# Fitting a minibinder to the DNA polymerase III epsilon subunit

The target is the epsilon subunit of DNA polymerase III from Corynebacterium, and the starting design is a 63-residue minibinder. Every structure and binding outcome described here is computed rather than measured.

Target sequence: MFFGTRAKRRQLIDGALLAVDVETTGLKPGRDALVAVGWVPVNGEVIDLAGAEYHVLAGAQVGDSATIHGITDDEVAARGEAPEAVWEAFSRAIEGRQLLAHFAQMETGFLGQLSAQVRGKRWALHDSEVIDTMTMERRHMERMGTYPRGEDLRLPRVRQRYGLPRYTNHGALTDAIACAELYLALVSE

Starting design: MSKEIILKILVKQLASANGNEEFIKLLVSQYKQVLGKPKKGLFDYDTDEEFLEKVVEYVEKNI

Folding the sequences together gives this model.
Amino acid sequence: MFFGTRAKRRQLIDGALLAVDVETTGLKPGRDALVAVGWVPVNGEVIDLAGAEYHVLAGAQVGDSATIHGITDDEVAARGEAPEAVWEAFSRAIEGRQLLAHFAQMETGFLGQLSAQVRGKRWALHDSEVIDTMTMERRHMERMGTYPRGEDLRLPRVRQRYGLPRYTNHGALTDAIACAELYLALVSE
Amino acid sequence: MSKEIILKILVKQLASANGNEEFIKLLVSQYKQVLGKPKKGLFDYDTDEEFLEKVVEYVEKNI
């Protein structure tokens, strides 16, 4: 018996995704903090804006990271929600859905950390339940004979190549919507 | 990617905005970027709601 724990497969609704984006104080889930999370359901070809949610985590100390994601210590103080409430909202939203994200290891890592903090057990998804638009675009470019660098694969750069409009606000909810739009563009080709 | 395909992706979201003013503004902003300077008369409008109705009509007829 020679393997680690794998995520249990979940019962999924056909065509049901949740586009998710996180804002963090850094890149490492065990070291850095989750500041905000946004998500929007995707049902087939429809981005369901009525199901969109945006949550700011209480107690996050954003400091210098505010220059990157725009979330201030004052905003955290005004809008912050308990980690338990955010986890419960996310766990309801992801039920029956594949995760959709751009560079999905950020979302799975920080939401896994949130789960461990809240319930003592790290949340994880089976690989087949994760759709990563960065990976999709990298594979597409390689099929076309282009070997992109990491900067070529950032969400705004990929969207620009597909002619998708620019968002001027890059909050977690806007970026989740932007990821969902990119996904639909990628699968329409 | 053609502007028509992009509009098709974006316009499907309109019903789910459900009268939410912030999402309506977001969609209007995105549609205006895609459409650029429209051909004569297609996207004349006095309000954001009128603009969105014209975009939906355009997509339904042409896409």

The binder meets the target mainly through its first two helices. On helix 1, Ile9 rests against the target's Leu184 and Ala185. In the loop that follows, Ser16 hydrogen-bonds to the target's backbone at Ile47, Leu49 and Ala50. On helix 2, Phe23 sits against the target's Leu49, Ala52 and Leu173, while Leu26, Gln30, Gln33 and Val34 line the target loop from Pro165 to Tyr167.

## Around the target's Pro165 loop

The first design combines I6M and Q30M, and is predicted to bind far less well than the start. The binder's Ile6 originally touches the target's Gly163, and Gln30 lies against Pro165 and Tyr167. The variant cannot be placed reliably, so the methionines' contacts are unknown and neither change can be singled out.

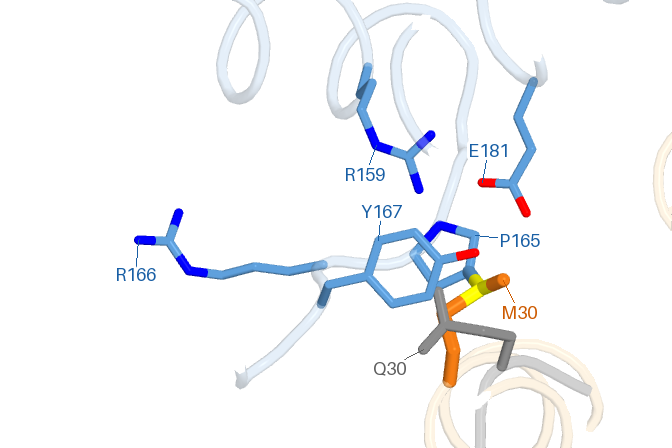
Q30M near the target's Pro165, Arg166 and Tyr167, with the old side chain in gray, the new one in orange and target residues in blue. These views use one predicted model apiece and draw its polar contacts as dashes; the text counts only contacts that most of the models share.

With L10E and A17Q, the modelled complex seems much more loosely bound. The binder's Leu10 lies against the target's Pro165 and Glu181, while Ala17 only grazes Leu49. No dependable pose emerges, but a glutamate beside Glu181 would bring like charges together, a plausible cause.

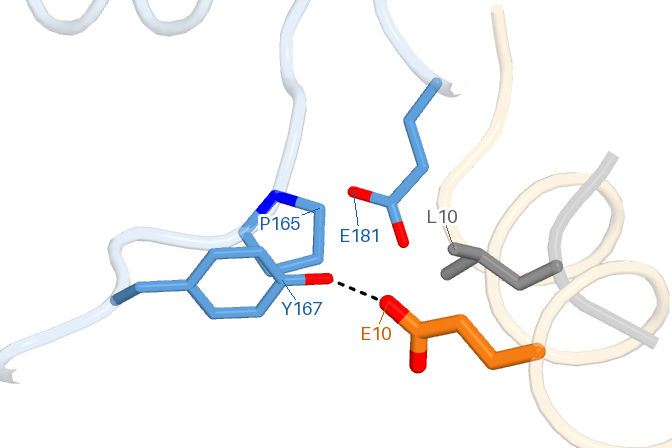
L10E beside the target's Pro165, Tyr167 and Glu181.

The I6L and L26N variant, set against the start, is a much weaker predicted binder. Its position on the target is uncertain too. Asparagine is a poor substitute for the greasy Leu26 against the target's Tyr167, though reshaping residue 6 beside Gly163 may also matter.

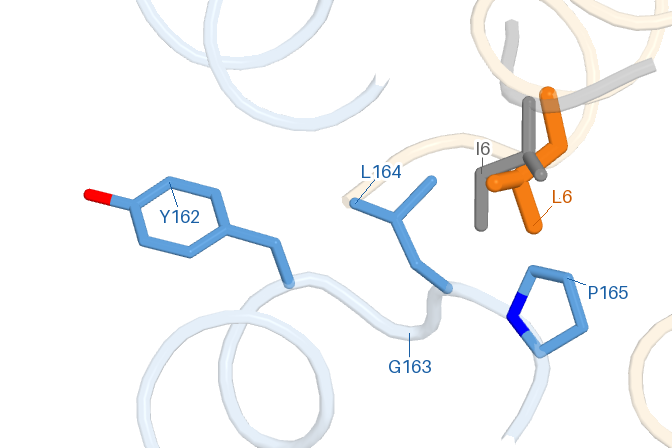
I6L beside the target's Tyr162, Gly163, Leu164 and Pro165.

## The rim near the target's Glu45

Applying K12N and S29D yields a tighter predicted binder. The binder's Lys12 forms a salt bridge with the target's Glu45, whereas the shorter Asn12 settles against Val46. Residue 29 has no lasting contact in either form. Ile9 also gains the target's Glu181, and Ile6 leaves Gly163.

Exposed salt bridges often contribute little, because water competes for both charges, which may be why this one is dispensable. Both changes carry forward in the best design so far.

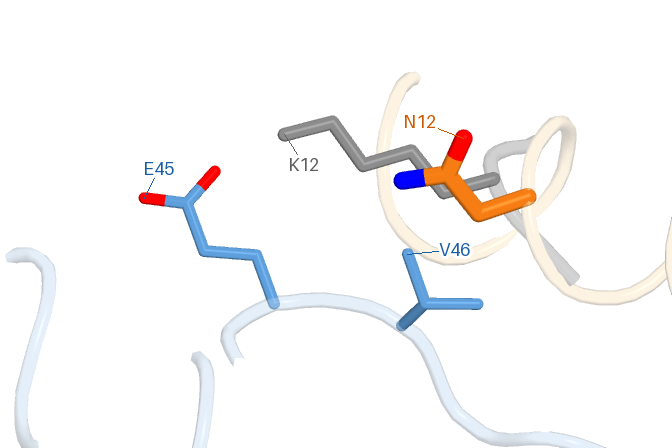
K12N beside the target's Glu45 and Val46.

## Helix 2 and the scaffold behind it

Together, Y31P and Q33T greatly weaken predicted binding. In the best design so far, Tyr31 touches the target's Pro165 and hydrogen-bonds to Glu181, while Gln33 bonds to the backbone of Arg166. The variant has no trustworthy placement. Proline probably disrupts helix 2, and threonine may be too short to replace glutamine.

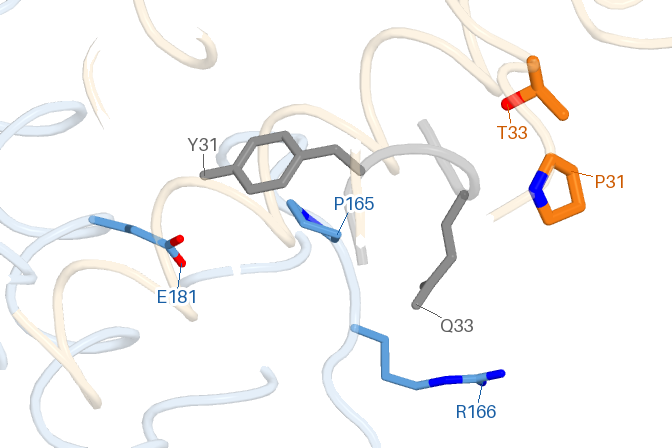
Y31P and Q33T, laid onto the earlier design's pose, near the target's Pro165, Arg166 and Glu181.

The V56K variant will presumably bind on par with the best design so far. Neither valine nor lysine at this helix 4 position keeps contact with the target, and the change is set aside.

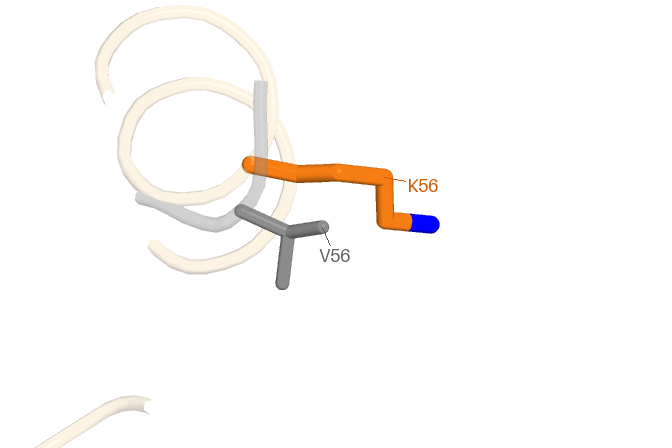
V56K, with no target residue close enough to draw.

The Y31F variant is predicted to outperform the best design so far. Removing the hydroxyl ends the hydrogen bond to the target's Glu181, and Phe31 has no persistent target contact. Meanwhile, Ile6 gains the target's Gly163 and Leu164, and Ile9 gains Ala185. The benefit may therefore come from helix 1 seating better. This change is kept.

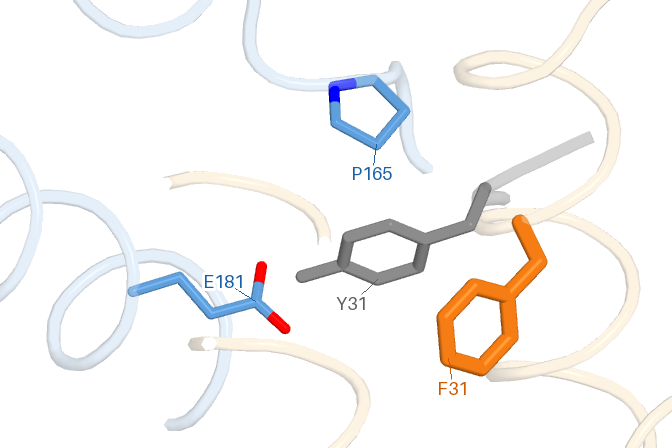
Y31F near the target's Pro165 and Glu181.

## Helix 1 and the target's Glu181

With I6M and D29M, the computed complex seems just as tightly bound. Residue 6 trades the target's Gly163 and Leu164 for Pro165 and Glu181, and residue 29 loses its faint touch on Arg166. Met1 gains a backbone hydrogen bond to the target's Tyr162, but Ile5 leaves Ser188 and Ile9 leaves Glu181.

These shifts apparently cancel, and neither change is kept. Methionine's tolerance at position 6 casts suspicion on Q30M in the first design, although the surrounding sequence now differs.

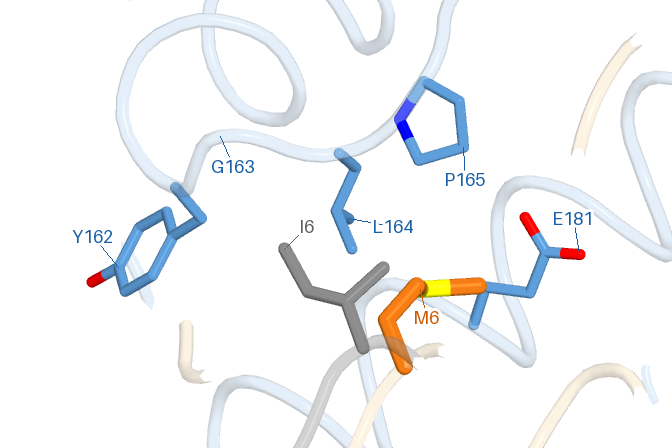
I6M among the target's Gly163, Leu164, Pro165 and Glu181.

The Q13L and Q33V variant is a far weaker predicted binder than the best design so far. Leu13 keeps glutamine's contacts with the target's Ile47 and Leu49 but cannot hydrogen-bond to Glu181. Val33 still touches Pro165 but loses the bond to Arg166's backbone. Ser16 also loses its backbone bond to Ala50, and Ile9 slips off Glu181. Either substitution could be responsible.

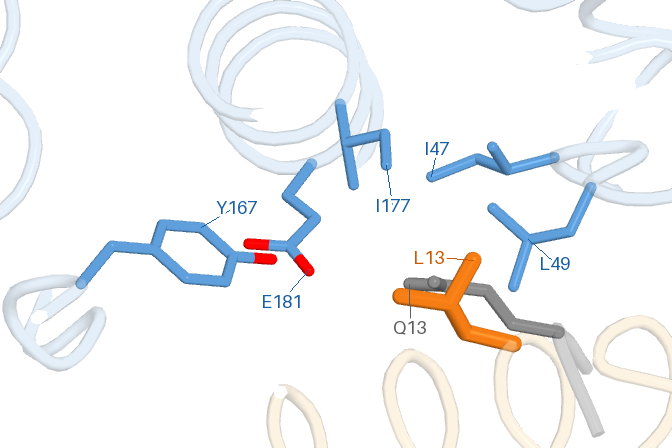
Q13L among the target's Ile47, Leu49, Ile177 and Glu181.

## Around the target's Leu49

E21P yields a binder computed to match the best design so far, and is not adopted. Residue 21 stays clear of the target in both forms. It sits at the beginning of helix 2, where proline is usually easier to accommodate than in mid-helix.

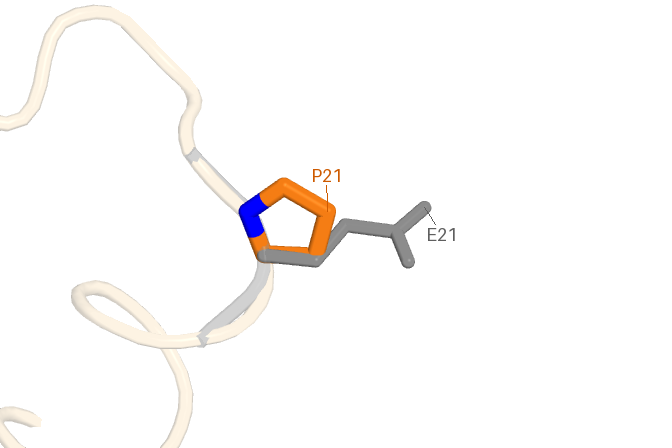
E21P, with no target residue near enough to show.

The pair F23V and L26I sharply weakens predicted binding. The binder's Phe23 spans the target's Leu49, Ala52 and Leu173, whereas Val23 merely brushes Leu49. Ile26 retains leucine's contact with Tyr167, so the likelier cause is the hydrophobic patch left uncovered by removing the ring.

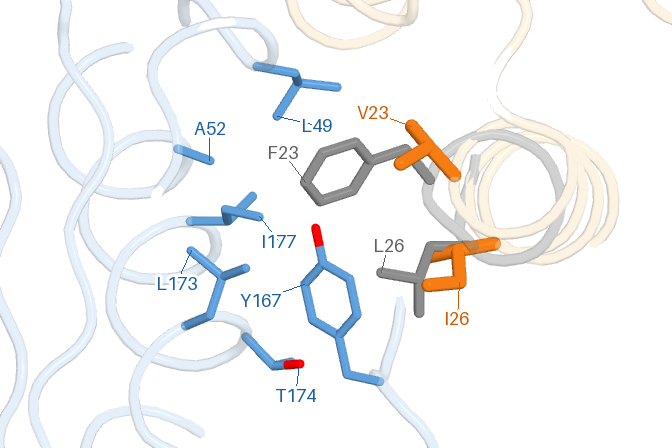
F23V and L26I facing the target's Leu49, Ala52, Tyr167 and Leu173.

The L10G and Q13M variant is expected to bind about as well as the best design so far. Leu10 by now only skims the target's Glu181, so glycine gives up little contact. Met13 loses the hydrogen bond to Glu181 but still touches it, keeps Ile47 and Leu49, and reaches Ile177. Ile9 loses Glu181.

Extra hydrophobic contact may offset these losses. Neither change is kept, but the result suggests that position 13's hydrogen bond is replaceable.

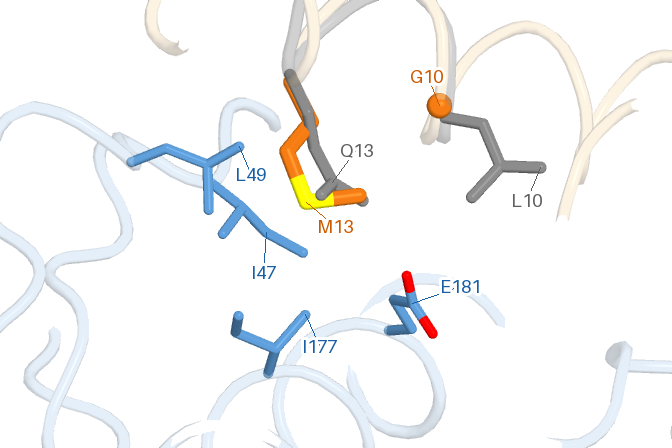
Q13M and L10G near the target's Ile47, Leu49, Ile177 and Glu181.

The A17I and D44K variant surpasses the best design so far in predicted binding, and both changes carry forward. Ile17 only grazes the target's Leu49, as alanine does, and the binder's residue 44 stays out of contact. Elsewhere, Phe23 gains the target's Ile177 and Ser16 loses its bond to Ile47. A small repositioning may help, but the changed residues' own contacts do not explain the gain.

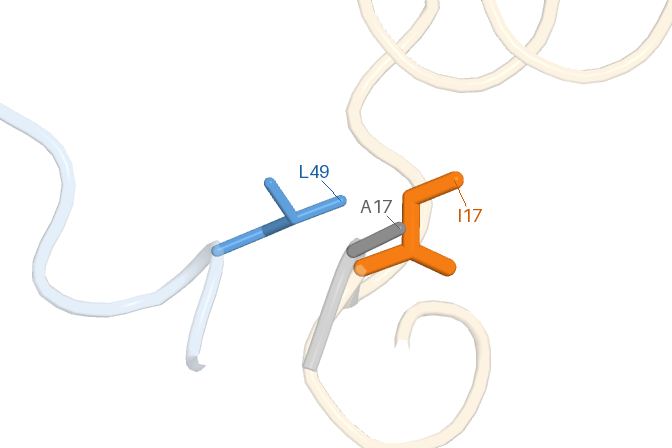
A17I beside the target's Leu49.

With Q13R, the modelled complex seems far more loosely bound. Arg13 keeps the target's Ile47 and Leu49, turns glutamine's hydrogen bond with Glu181 into a salt bridge, and bonds to Tyr167. Asn12 gains a bond to Glu45's backbone, while Ile5 leaves Ser188.

These contacts look attractive and do not account for the drop. Possibly, confining a bulky charged group among hydrophobic residues costs more than the new bonds repay.

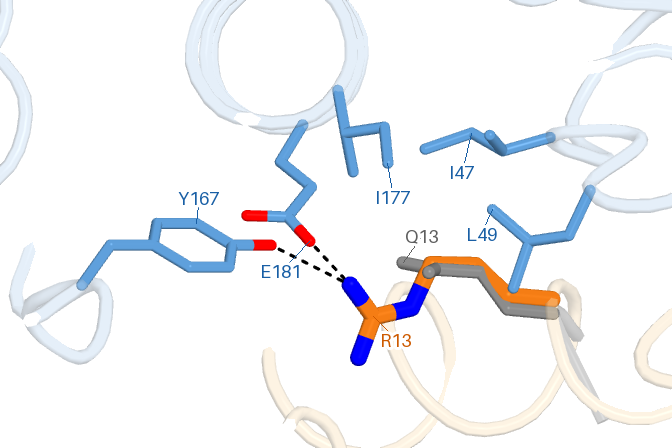
Q13R among the target's Ile47, Leu49, Tyr167 and Glu181.

## The binder's outer helices

The K40Y and V56K variant, set against the best design so far, is a stronger predicted binder, and both changes stay. Neither position, on helices 3 and 4 respectively, holds a target contact before or after. V56K alone made no difference in an earlier background, which points tentatively to Tyr40 or the combination. The interface offers no explanation.

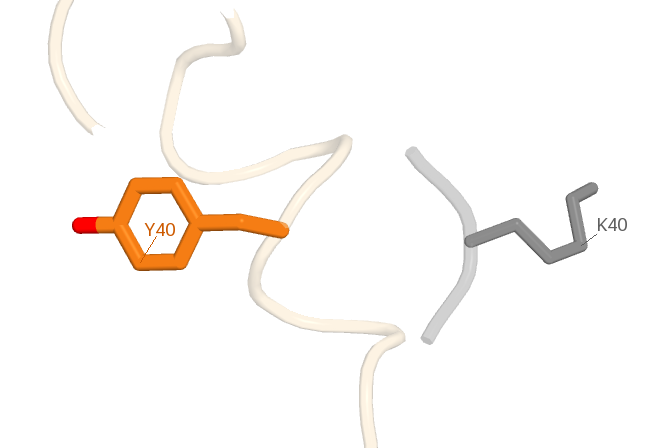
K40Y, with the old binder laid onto the new pose and no target residue close enough to draw.

## What this target wants

That last design is the best overall, carrying K12N, A17I, S29D, Y31F, K40Y, D44K and V56K. It is predicted to bind far better than the start, with a confidently modelled interface.

Final design: MSKEIILKILVNQLASINGNEEFIKLLVDQFKQVLGKPKYGLFKYDTDEEFLEKVKEYVEKNI

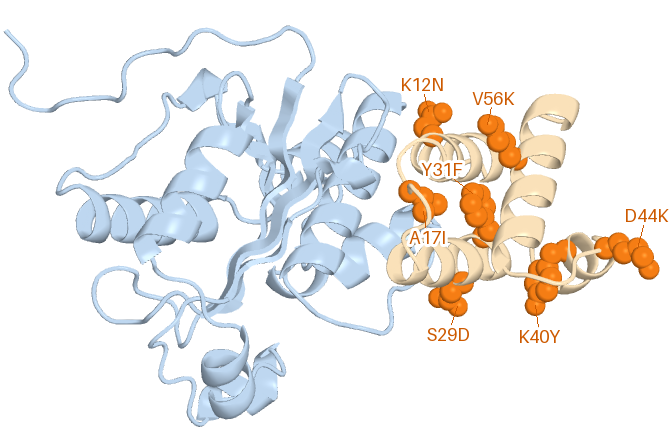
The final complex, with the target in pale blue, the binder in pale orange and side chains that differ from the start as orange spheres.

The predictions favor a large hydrophobic side chain at binder position 23, covering the target's Leu49, Ala52, Leu173 and Ile177. The best design also has aliphatic residues at 6, 9, 26 and 34, against the target's Leu164, Leu184, Tyr167 and Pro165 respectively. Ser16 and Gln33 supply hydrogen bonds to the target's backbone, and Gln30 lies across Pro165 and Tyr167.

Position 13 appears to suit a flexible, uncharged side chain such as glutamine or methionine. Phenylalanine is favored over tyrosine at 31, and position 12 needs no salt bridge.

The clearest thing to avoid is arginine at 13. On the less certain evidence of paired changes, the predictions also disfavor an acid at 10, leucine at 13, a small residue at 23, asparagine at 26, methionine at 30, proline at 31 and short, branched side chains at 33.